Engineer: The target is a response regulatory domain-containing protein from Betaproteobacteria: MLVDDNEADNVFHEIMIRRAGFTGDVLIFDNGVDALDFMRQDQLRLPTCIFLDINMPMLDGFEVAIQAAPLLEGRDTTVLVMLTSSGSPQDRERAAQIPVISGYVTKPLAAALVRDMLAA

The starting binder is a nanobody: QVQLVESGGGLVQAGGSLRLSCAASERNFDINAMGWFRQAPGKEREFVAAINLILGKTDYADSVKGRFTISRDNNKNTISLQMNSLKPEDTAVYYCAASYFFRDLRRESRYHHWGQGTQVTVSS

Backbone model:
Amino acid sequence: MLVDDNEADNVFHEIMIRRAGFTGDVLIFDNGVDALDFMRQDQLRLPTCIFLDINMPMLDGFEVAIQAAPLLEGRDTTVLVMLTSSGSPQDRERAAQIPVISGYVTKPLAAALVRDMLAA
Amino acid sequence: QVQLVESGGGLVQAGGSLRLSCAASERNFDINAMGWFRQAPGKEREFVAAINLILGKTDYADSVKGRFTISRDNNKNTISLQMNSLKPEDTAVYYCAASYFFRDLRRESRYHHWGQGTQVTVSS
């Protein structure tokens, strides 16, 4: 699941996910509101990795993560990872303090990194 | 590719101490946690200790709490495990591991890179 208002980033990251050998569904949302609505209606019944950008209009990535927390509670097969251009130590530390956020990765998402995550 | 190299293993008498080290072959800013696991002969590999590299928070298996201390080097690509008051039941191959995640670090599935392991033998 990719949540990012940048279309070029979404296209690039989908390509990298496919290059890593992932053959499942890649869900793309260009805003946090639509992503949250999907989580409320659909139960994310498959193992899911959510890549979430910080800088988005209306709801930023941290606000999306905080609102997603009750929707993802008890879902052991779902992980939420920040995928952002921000290299800020402050943003990384904030992410580490938010329980629903499992990881923090800087753009661009490399196929090698996705492959490492899939192999686990 | 991140490669992890353990060092510091060996033979020690019960009650003794050892310090294990784990160095990453290259700096990877997306590695957010590191940890130690161990496997005794005929047993499953078990969690020993982990450190969140962002916040410095540590976690320990109950069996080693108070005896083992995980720490990171200020240069950040090396972690250490100080093992005090060693017991024969601590005898195992010790593995270093690295994770892109910083949560649920007791689970092996959270770790994406593994070292080759170093033998620790504690004699009675």
């Amino acid at each position: 699941m990719l949540v990012d208002d940048n279309e070029a980033d979404n296209v690039f990251h989908e390509i990298m996910i496919r290059r890593a050998g992932f053959t499942g569904d890649v869900l793309i949302f260009d805003n946090g509101v639509d992503a949250l609505d999907f989580m409320r209606q659909d139960q994310l019944r498959l193992p899911t990795c959510i890549f979430l950008d910080i800088n988005m209009p209306m709801l930023d990535g941290f606000e999306v993560a905080i609102q997603a927390a009750p929707l993802l509670e008890g879902r052991d097969t779902t992980v939420l990872v920040m995928l952002t251009s921000s290299g800020s130590p402050q943003d990384r530390e904030r992410a580490a303090q938010i329980p629903v956020i499992s990881g923090y990765v800087t753009k661009p998402l490399a196929a090698a990194l996705v492959r490492d995550m899939l192999a686990a | 590719q991140v490669q992890l190299v353990e060092s510091g293993g060996g033979l020690v008498q019960a009650g003794g101490s050892l310090r294990l080290s784990c160095a990453a072959s290259e700096r990877n800013f997306d590695i957010n946690a590191m940890g130690w696991f161990r496997q005794a002969p005929g047993k499953e590999r078990e969690f020993v200790a982990a450190i969140n590299l962002i916040l410095g928070k540590t976690d320990y298996a109950d069996s080693v709490k108070g005896r083992f201390t995980i720490s990171r080097d200020n240069n950040k690509n090396t972690i250490s495990l100080q093992m005090n008051s060693l017991k024969p039941e601590d005898t195992a191959v010790y593995y270093c591991a690295a994770s892109y995640f910083f949560r649920d670090l007791r689970r092996e599935s959270r770790y994406h890179h593994w070292g080759q392991g170093t033998q620790v033998t504690v004699s009675s």

Where does it sit?

Analyst: Every structure and outcome here is a computed prediction, with nothing measured. Numbering is sequential along each chain, not an antibody scheme. The site centres on the target's Ser102 to Thr106 stretch, mostly strand, between helices carrying Arg92 to Gln97 and Ala112 to Met117. CDR1 meets the strand, CDR2 covers the first helix, and CDR3 reaches across to both.

Engineer: What do D30N and F101L do?

Analyst: The variant ranks better and becomes the baseline. In CDR1, Asn30 keeps the aspartate's contacts with target Val105, Leu113 and the Thr106 backbone, and adds a hydrogen bond to the Thr106 side chain. In CDR3, the smaller Leu101 gives up target Val81 and Met117. The added bond may help, but neither change is isolated.

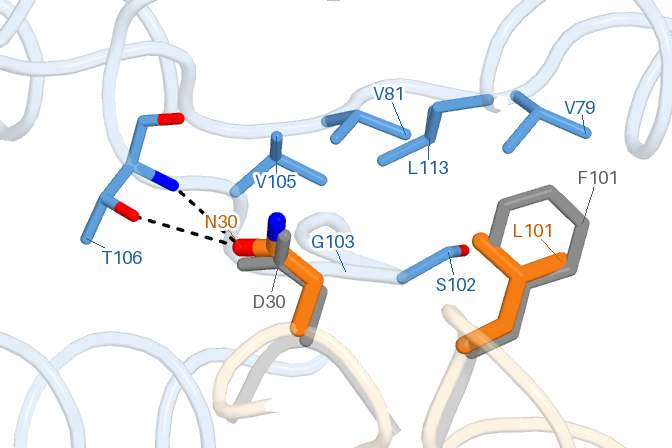
D30N and F101L near target Val81, Val105 and Thr106, with old side chains gray, new ones orange and target residues blue. Only one of the repeated predictions is pictured each time, with dashes for its possible hydrogen bonds; the text goes by what most predictions agree on, which may be fewer bonds.

Engineer: And F29D with F102M?

Analyst: This ranks better, and both carry forward. Binder residue 29 keeps its backbone hydrogen bond to target Arg92, whose positive charge may suit aspartate. Binder Met102 loses target Ala95 but still lies against Ala96 and Gly103 and pairs backbones with Ser102. Its flexibility may ease the fit, though the credit can't be divided.

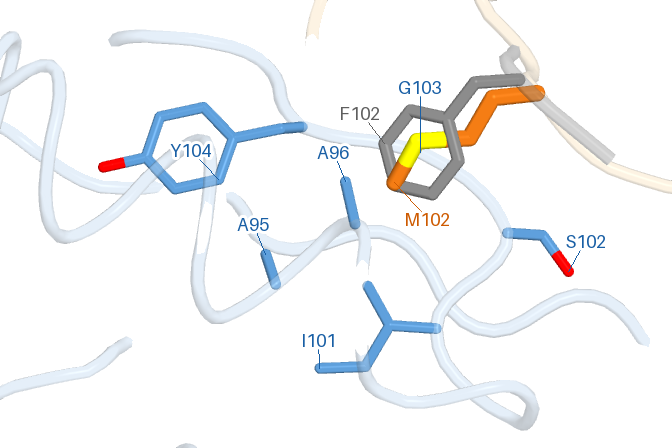
F102M beside target Ala95, Ala96, Ser102 and Gly103.

Engineer: How about R103Q and Y111V?

Analyst: They rank worse, so the baseline stands. Binder Arg103 hydrogen-bonds to the target backbone at Ala96, Ile98, Pro99 and Ile101; of these, the shorter, neutral glutamine reaches only Ile101. Binder residue 111 just grazes target Ala120 either way, making the lost arginine the likelier cause.

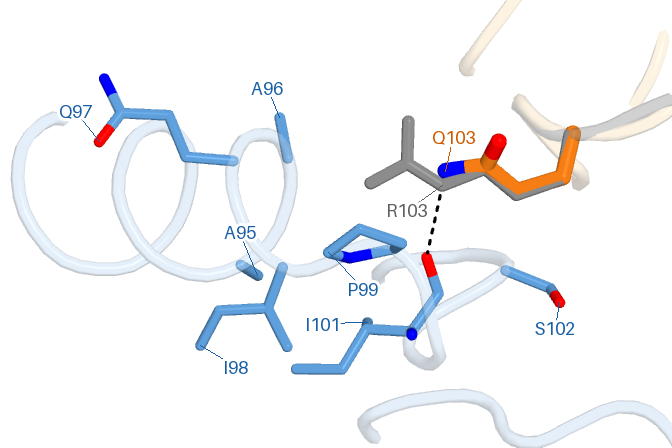
R103Q beside target Ala96, Ile98, Pro99 and Ile101.

Engineer: What happens with L101W and R107K?

Analyst: That variant ranks far worse and is dropped. Binder Trp101 gains target Val79, Val81 and Met117, while Lys107 loses a faint touch on target Asp76. Hydrogen bonds also disappear, from binder Tyr100 to target Asp116 and from binder Arg103 to target Ile101. The bulky ring may buy its packing by displacing its neighbours.

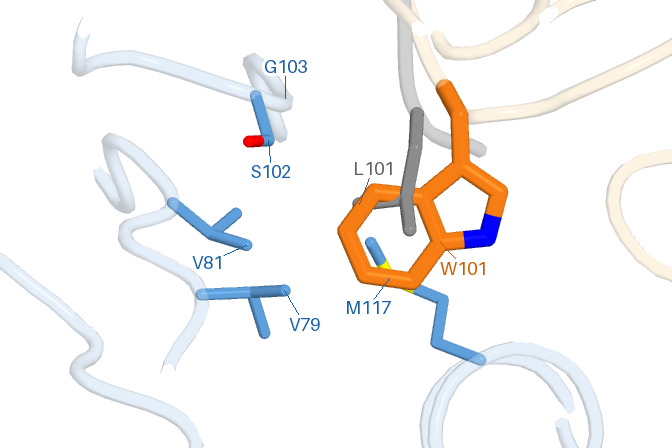
L101W among target Val79, Val81, Ser102 and Met117.

Engineer: N32G with R110S?

Analyst: It ranks worse, and neither is kept. Binder Asn32 hydrogen-bonds to the backbone of target Tyr104, whereas glycine makes no lasting contact. Binder Arg110 only brushes target Asp76 and Val79, which serine doesn't hold, so the missing amide probably matters more.

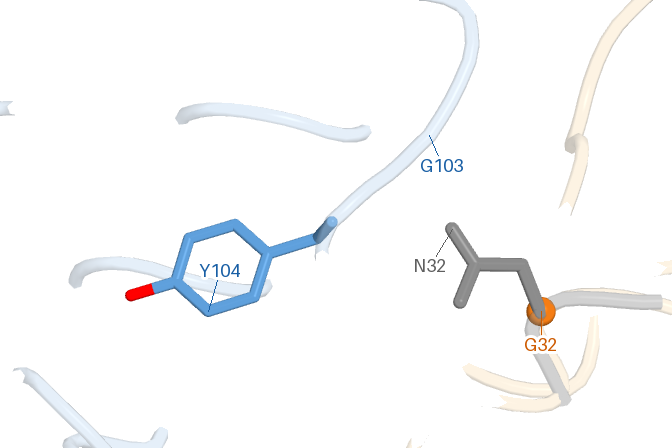
N32G beside target Gly103 and Tyr104.

Engineer: What about N32V and R103Y?

Analyst: These rank far worse and are discarded. Binder Val32 has no polar side chain to bond with target Tyr104. Binder Tyr103 rests against target Val79 and Ser102 but loses arginine's bonds to the backbone. Packing seems a poor substitute for those polar contacts.

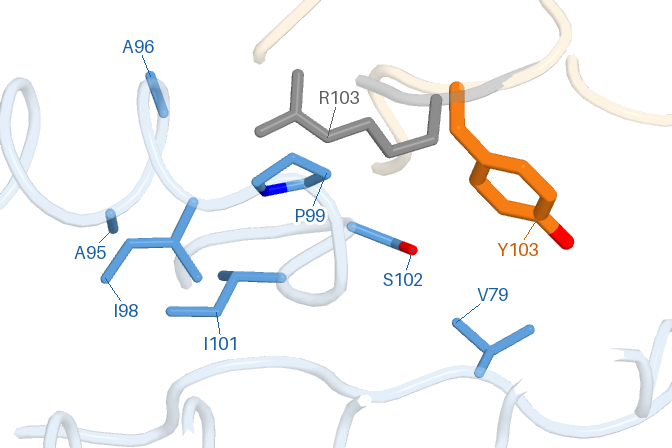
R103Y near target Val79, Ile98, Pro99 and Ser102.

Engineer: How do E108R, Y111I and H113K fare?

Analyst: Together they rank better, giving a new baseline. Binder Lys113 replaces histidine's hydrogen bond to target Asp116 with a salt bridge. Binder Arg108 makes no lasting contact, and Ile111 only skims target Ala120. Meanwhile target Asp76 gains a salt bridge from binder Arg107 and a bond to its backbone from binder Arg110. A more positive CDR3 plausibly suits these acidic residues, but no single change earns the credit.

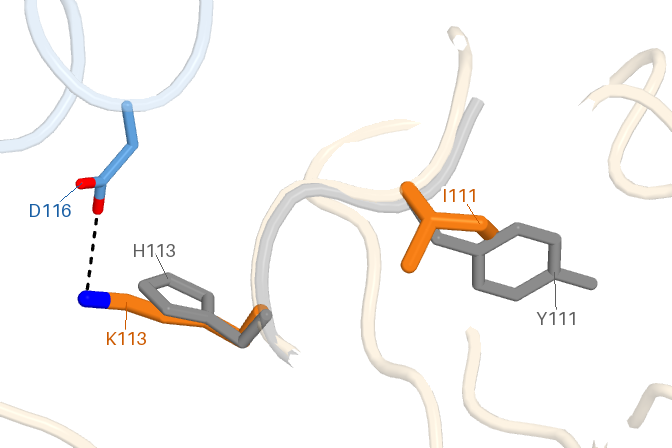
H113K and Y111I with target Asp116.

Engineer: And D29P, M102I and R107F?

Analyst: The variant ranks far worse and is set aside. It has no reliable predicted placement, so contacts can't explain the result. Proline could constrain CDR1, branched isoleucine could disturb backbone pairing with target Ser102, and phenylalanine cannot form a salt bridge with target Asp76.

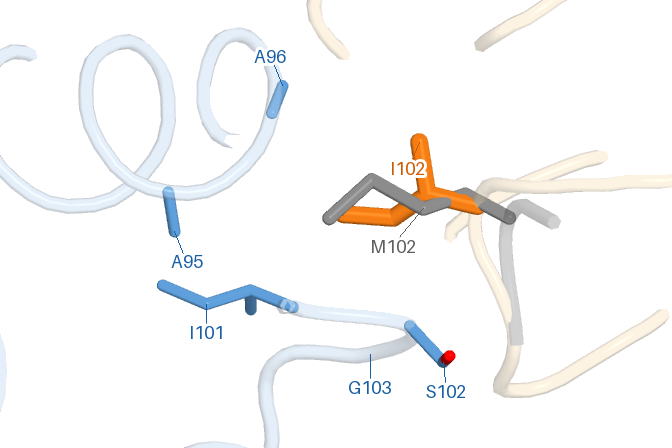
M102I beside target Ala96, Ser102 and Gly103.

Engineer: What comes of I54M, L55F and R107Y?

Analyst: They rank worse, leaving the baseline in place. In CDR2, Met54 keeps target Arg92 but loses Glu93 and Ala96, while Phe55 loses target Gln97. Binder Tyr107 and Arg110 both let go of target Asp76. Either the thinner helix coverage or those polar losses could contribute.

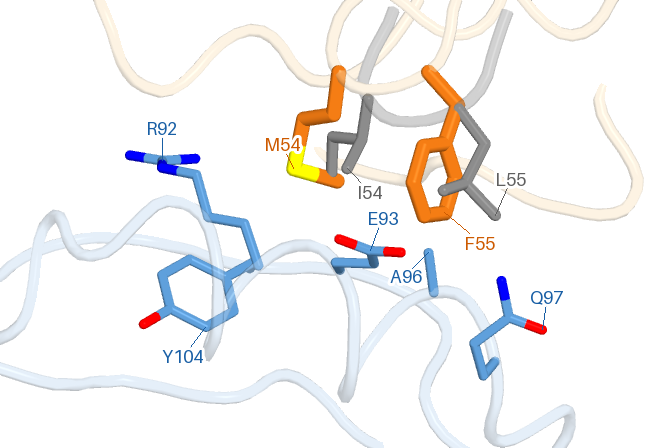
I54M and L55F against target Arg92, Glu93, Ala96 and Gln97.

Engineer: L55T and K57S?

Analyst: The ranking is about the same, so the baseline stays. Binder Thr55 only grazes target Glu93, Ala96 and Gln97, where leucine packs, and binder residue 57 has no stable contact in either form. Binder Arg107's salt bridge also goes, suggesting that neither it nor the leucine is essential.

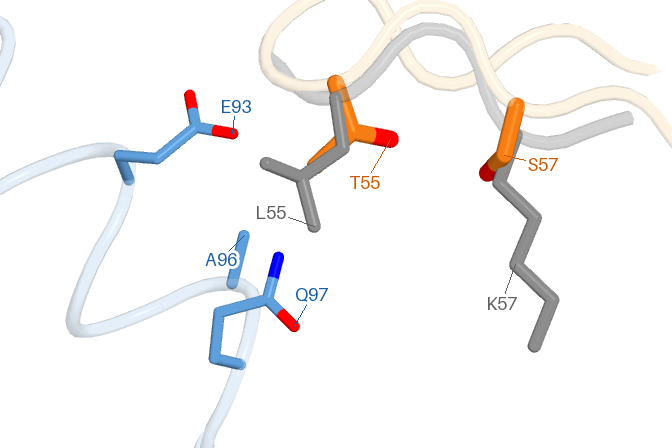
L55T and K57S with target Glu93, Ala96 and Gln97.

Engineer: What about N32R, M102Y and K113Y?

Analyst: That combination ranks far worse and isn't kept. No dependable complex emerges, so any explanation is tentative. Larger side chains at binder positions 32 and 102 might crowd the target strand, and Tyr113 lacks the charge that pairs with target Asp116.

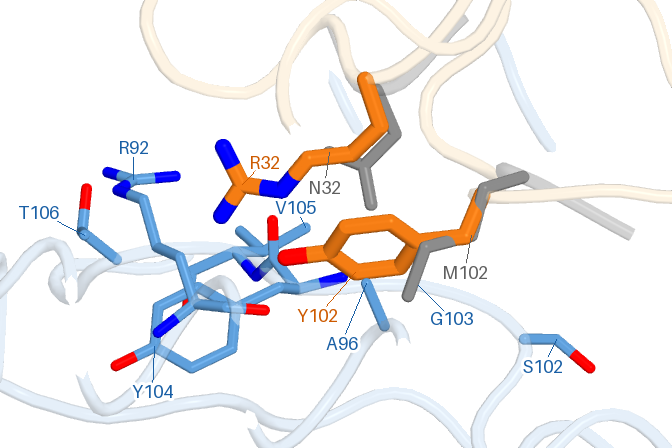
M102Y and N32R laid onto the earlier design's pose, near target Ala96, Ser102 and Tyr104.

Engineer: And N30Q, Y100L and R107E?

Analyst: They rank far worse, and none carries forward. Binder Gln30 preserves asparagine's contacts. Binder Leu100 touches target Leu113 and Met117 but loses tyrosine's hydrogen bond to Asp116. Binder Glu107 loses target Asp76 and may be repelled by it. The CDR3 changes look the likelier culprits.

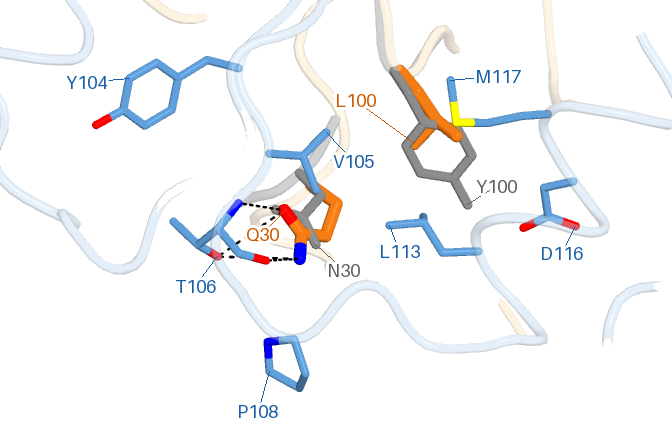
N30Q and Y100L near target Thr106, Leu113 and Asp116.

Engineer: How does N28D with L55T compare?

Analyst: It ranks roughly level with the baseline, which stays. Binder residue 28 remains off the interface, while Thr55 and Ile54 loosen against target Glu93 and Ala96. Again, lighter packing on this helix appears tolerable.

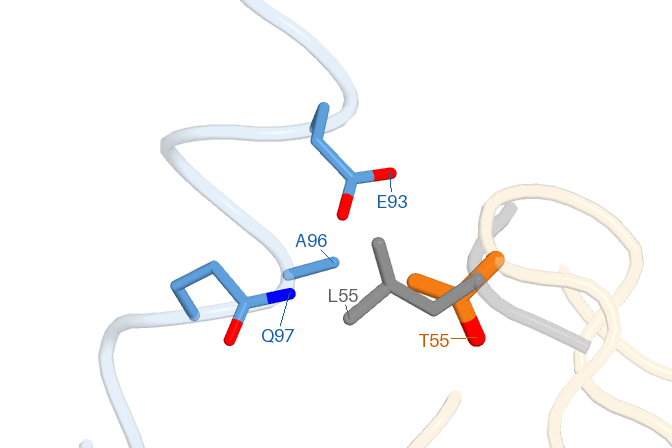
L55T beside target Glu93, Ala96 and Gln97.

Engineer: L101R and S109A?

Analyst: This pair ranks far worse and is rejected. The binder can't be placed with confidence. In the baseline, Ser109 scarcely reaches target Ala120, while Leu101 rests on target Ser102. Bringing a charge near the target's hydrophobic Val79 and Val81 is a possible cause.

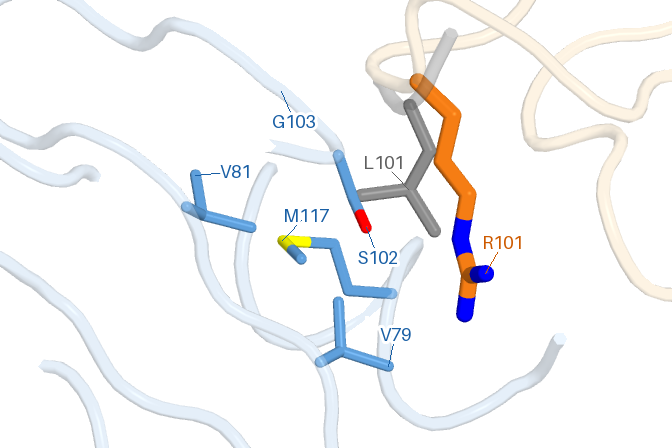
L101R near target Val79, Val81 and Met117.

Engineer: What do I111Y and H112F do?

Analyst: They rank far worse, so neither stays. Binder Phe112 keeps target Asp116 but trades Met117 for Ala120, and binder Tyr111 makes no lasting contact. Binder Arg107 and Arg110 lose target Asp76. CDR3 may shift, though these contacts don't fully explain so large a drop.

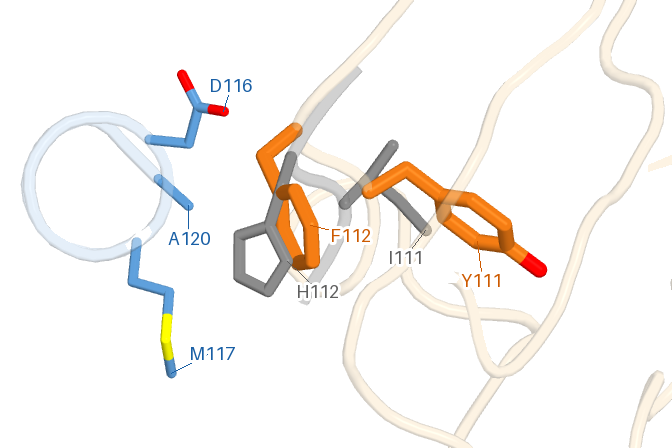
H112F and I111Y beside target Asp116, Met117 and Ala120.

Engineer: Which design is best overall?

Analyst: The one carrying F29D, D30N, F101L, F102M, E108R, Y111I and H113K. It ranks far better than the start, with moderate confidence in its predicted interface: QVQLVESGGGLVQAGGSLRLSCAASERNDNINAMGWFRQAPGKEREFVAAINLILGKTDYADSVKGRFTISRDNNKNTISLQMNSLKPEDTAVYYCAASYLMRDLRRRSRIHKWGQGTQVTVSS

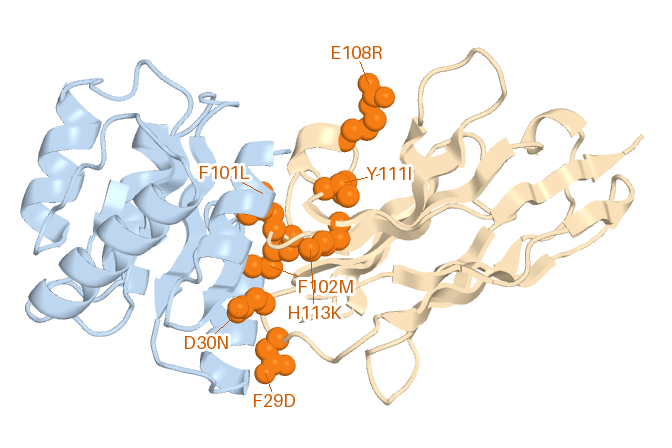
The final complex, with the target pale blue, the binder pale orange and side chains changed from the start as orange spheres.

Engineer: So what does this target want from a binder?

Analyst: The predictions favor polar side chains that reach its exposed backbone: binder Asn30 to target Thr106, Asn32 to target Tyr104, and Arg103 to the target's Ala96 to Ile101 stretch. They also favor binder Tyr100, His112 and Lys113 around target Asp116, positive CDR3 residues facing target Asp76, and medium-sized hydrophobic side chains at binder positions 101 and 102. In CDR2, Ile54 and Leu55 cover the helix, with threonine tolerated at 55.

Since the changes come in groups, the cautions are inferences. On the binder, avoid great bulk or charge at 101, isoleucine or tyrosine at 102, an acid at 107, and side chains that give up the hydrogen bonds at 32, 100 or 103.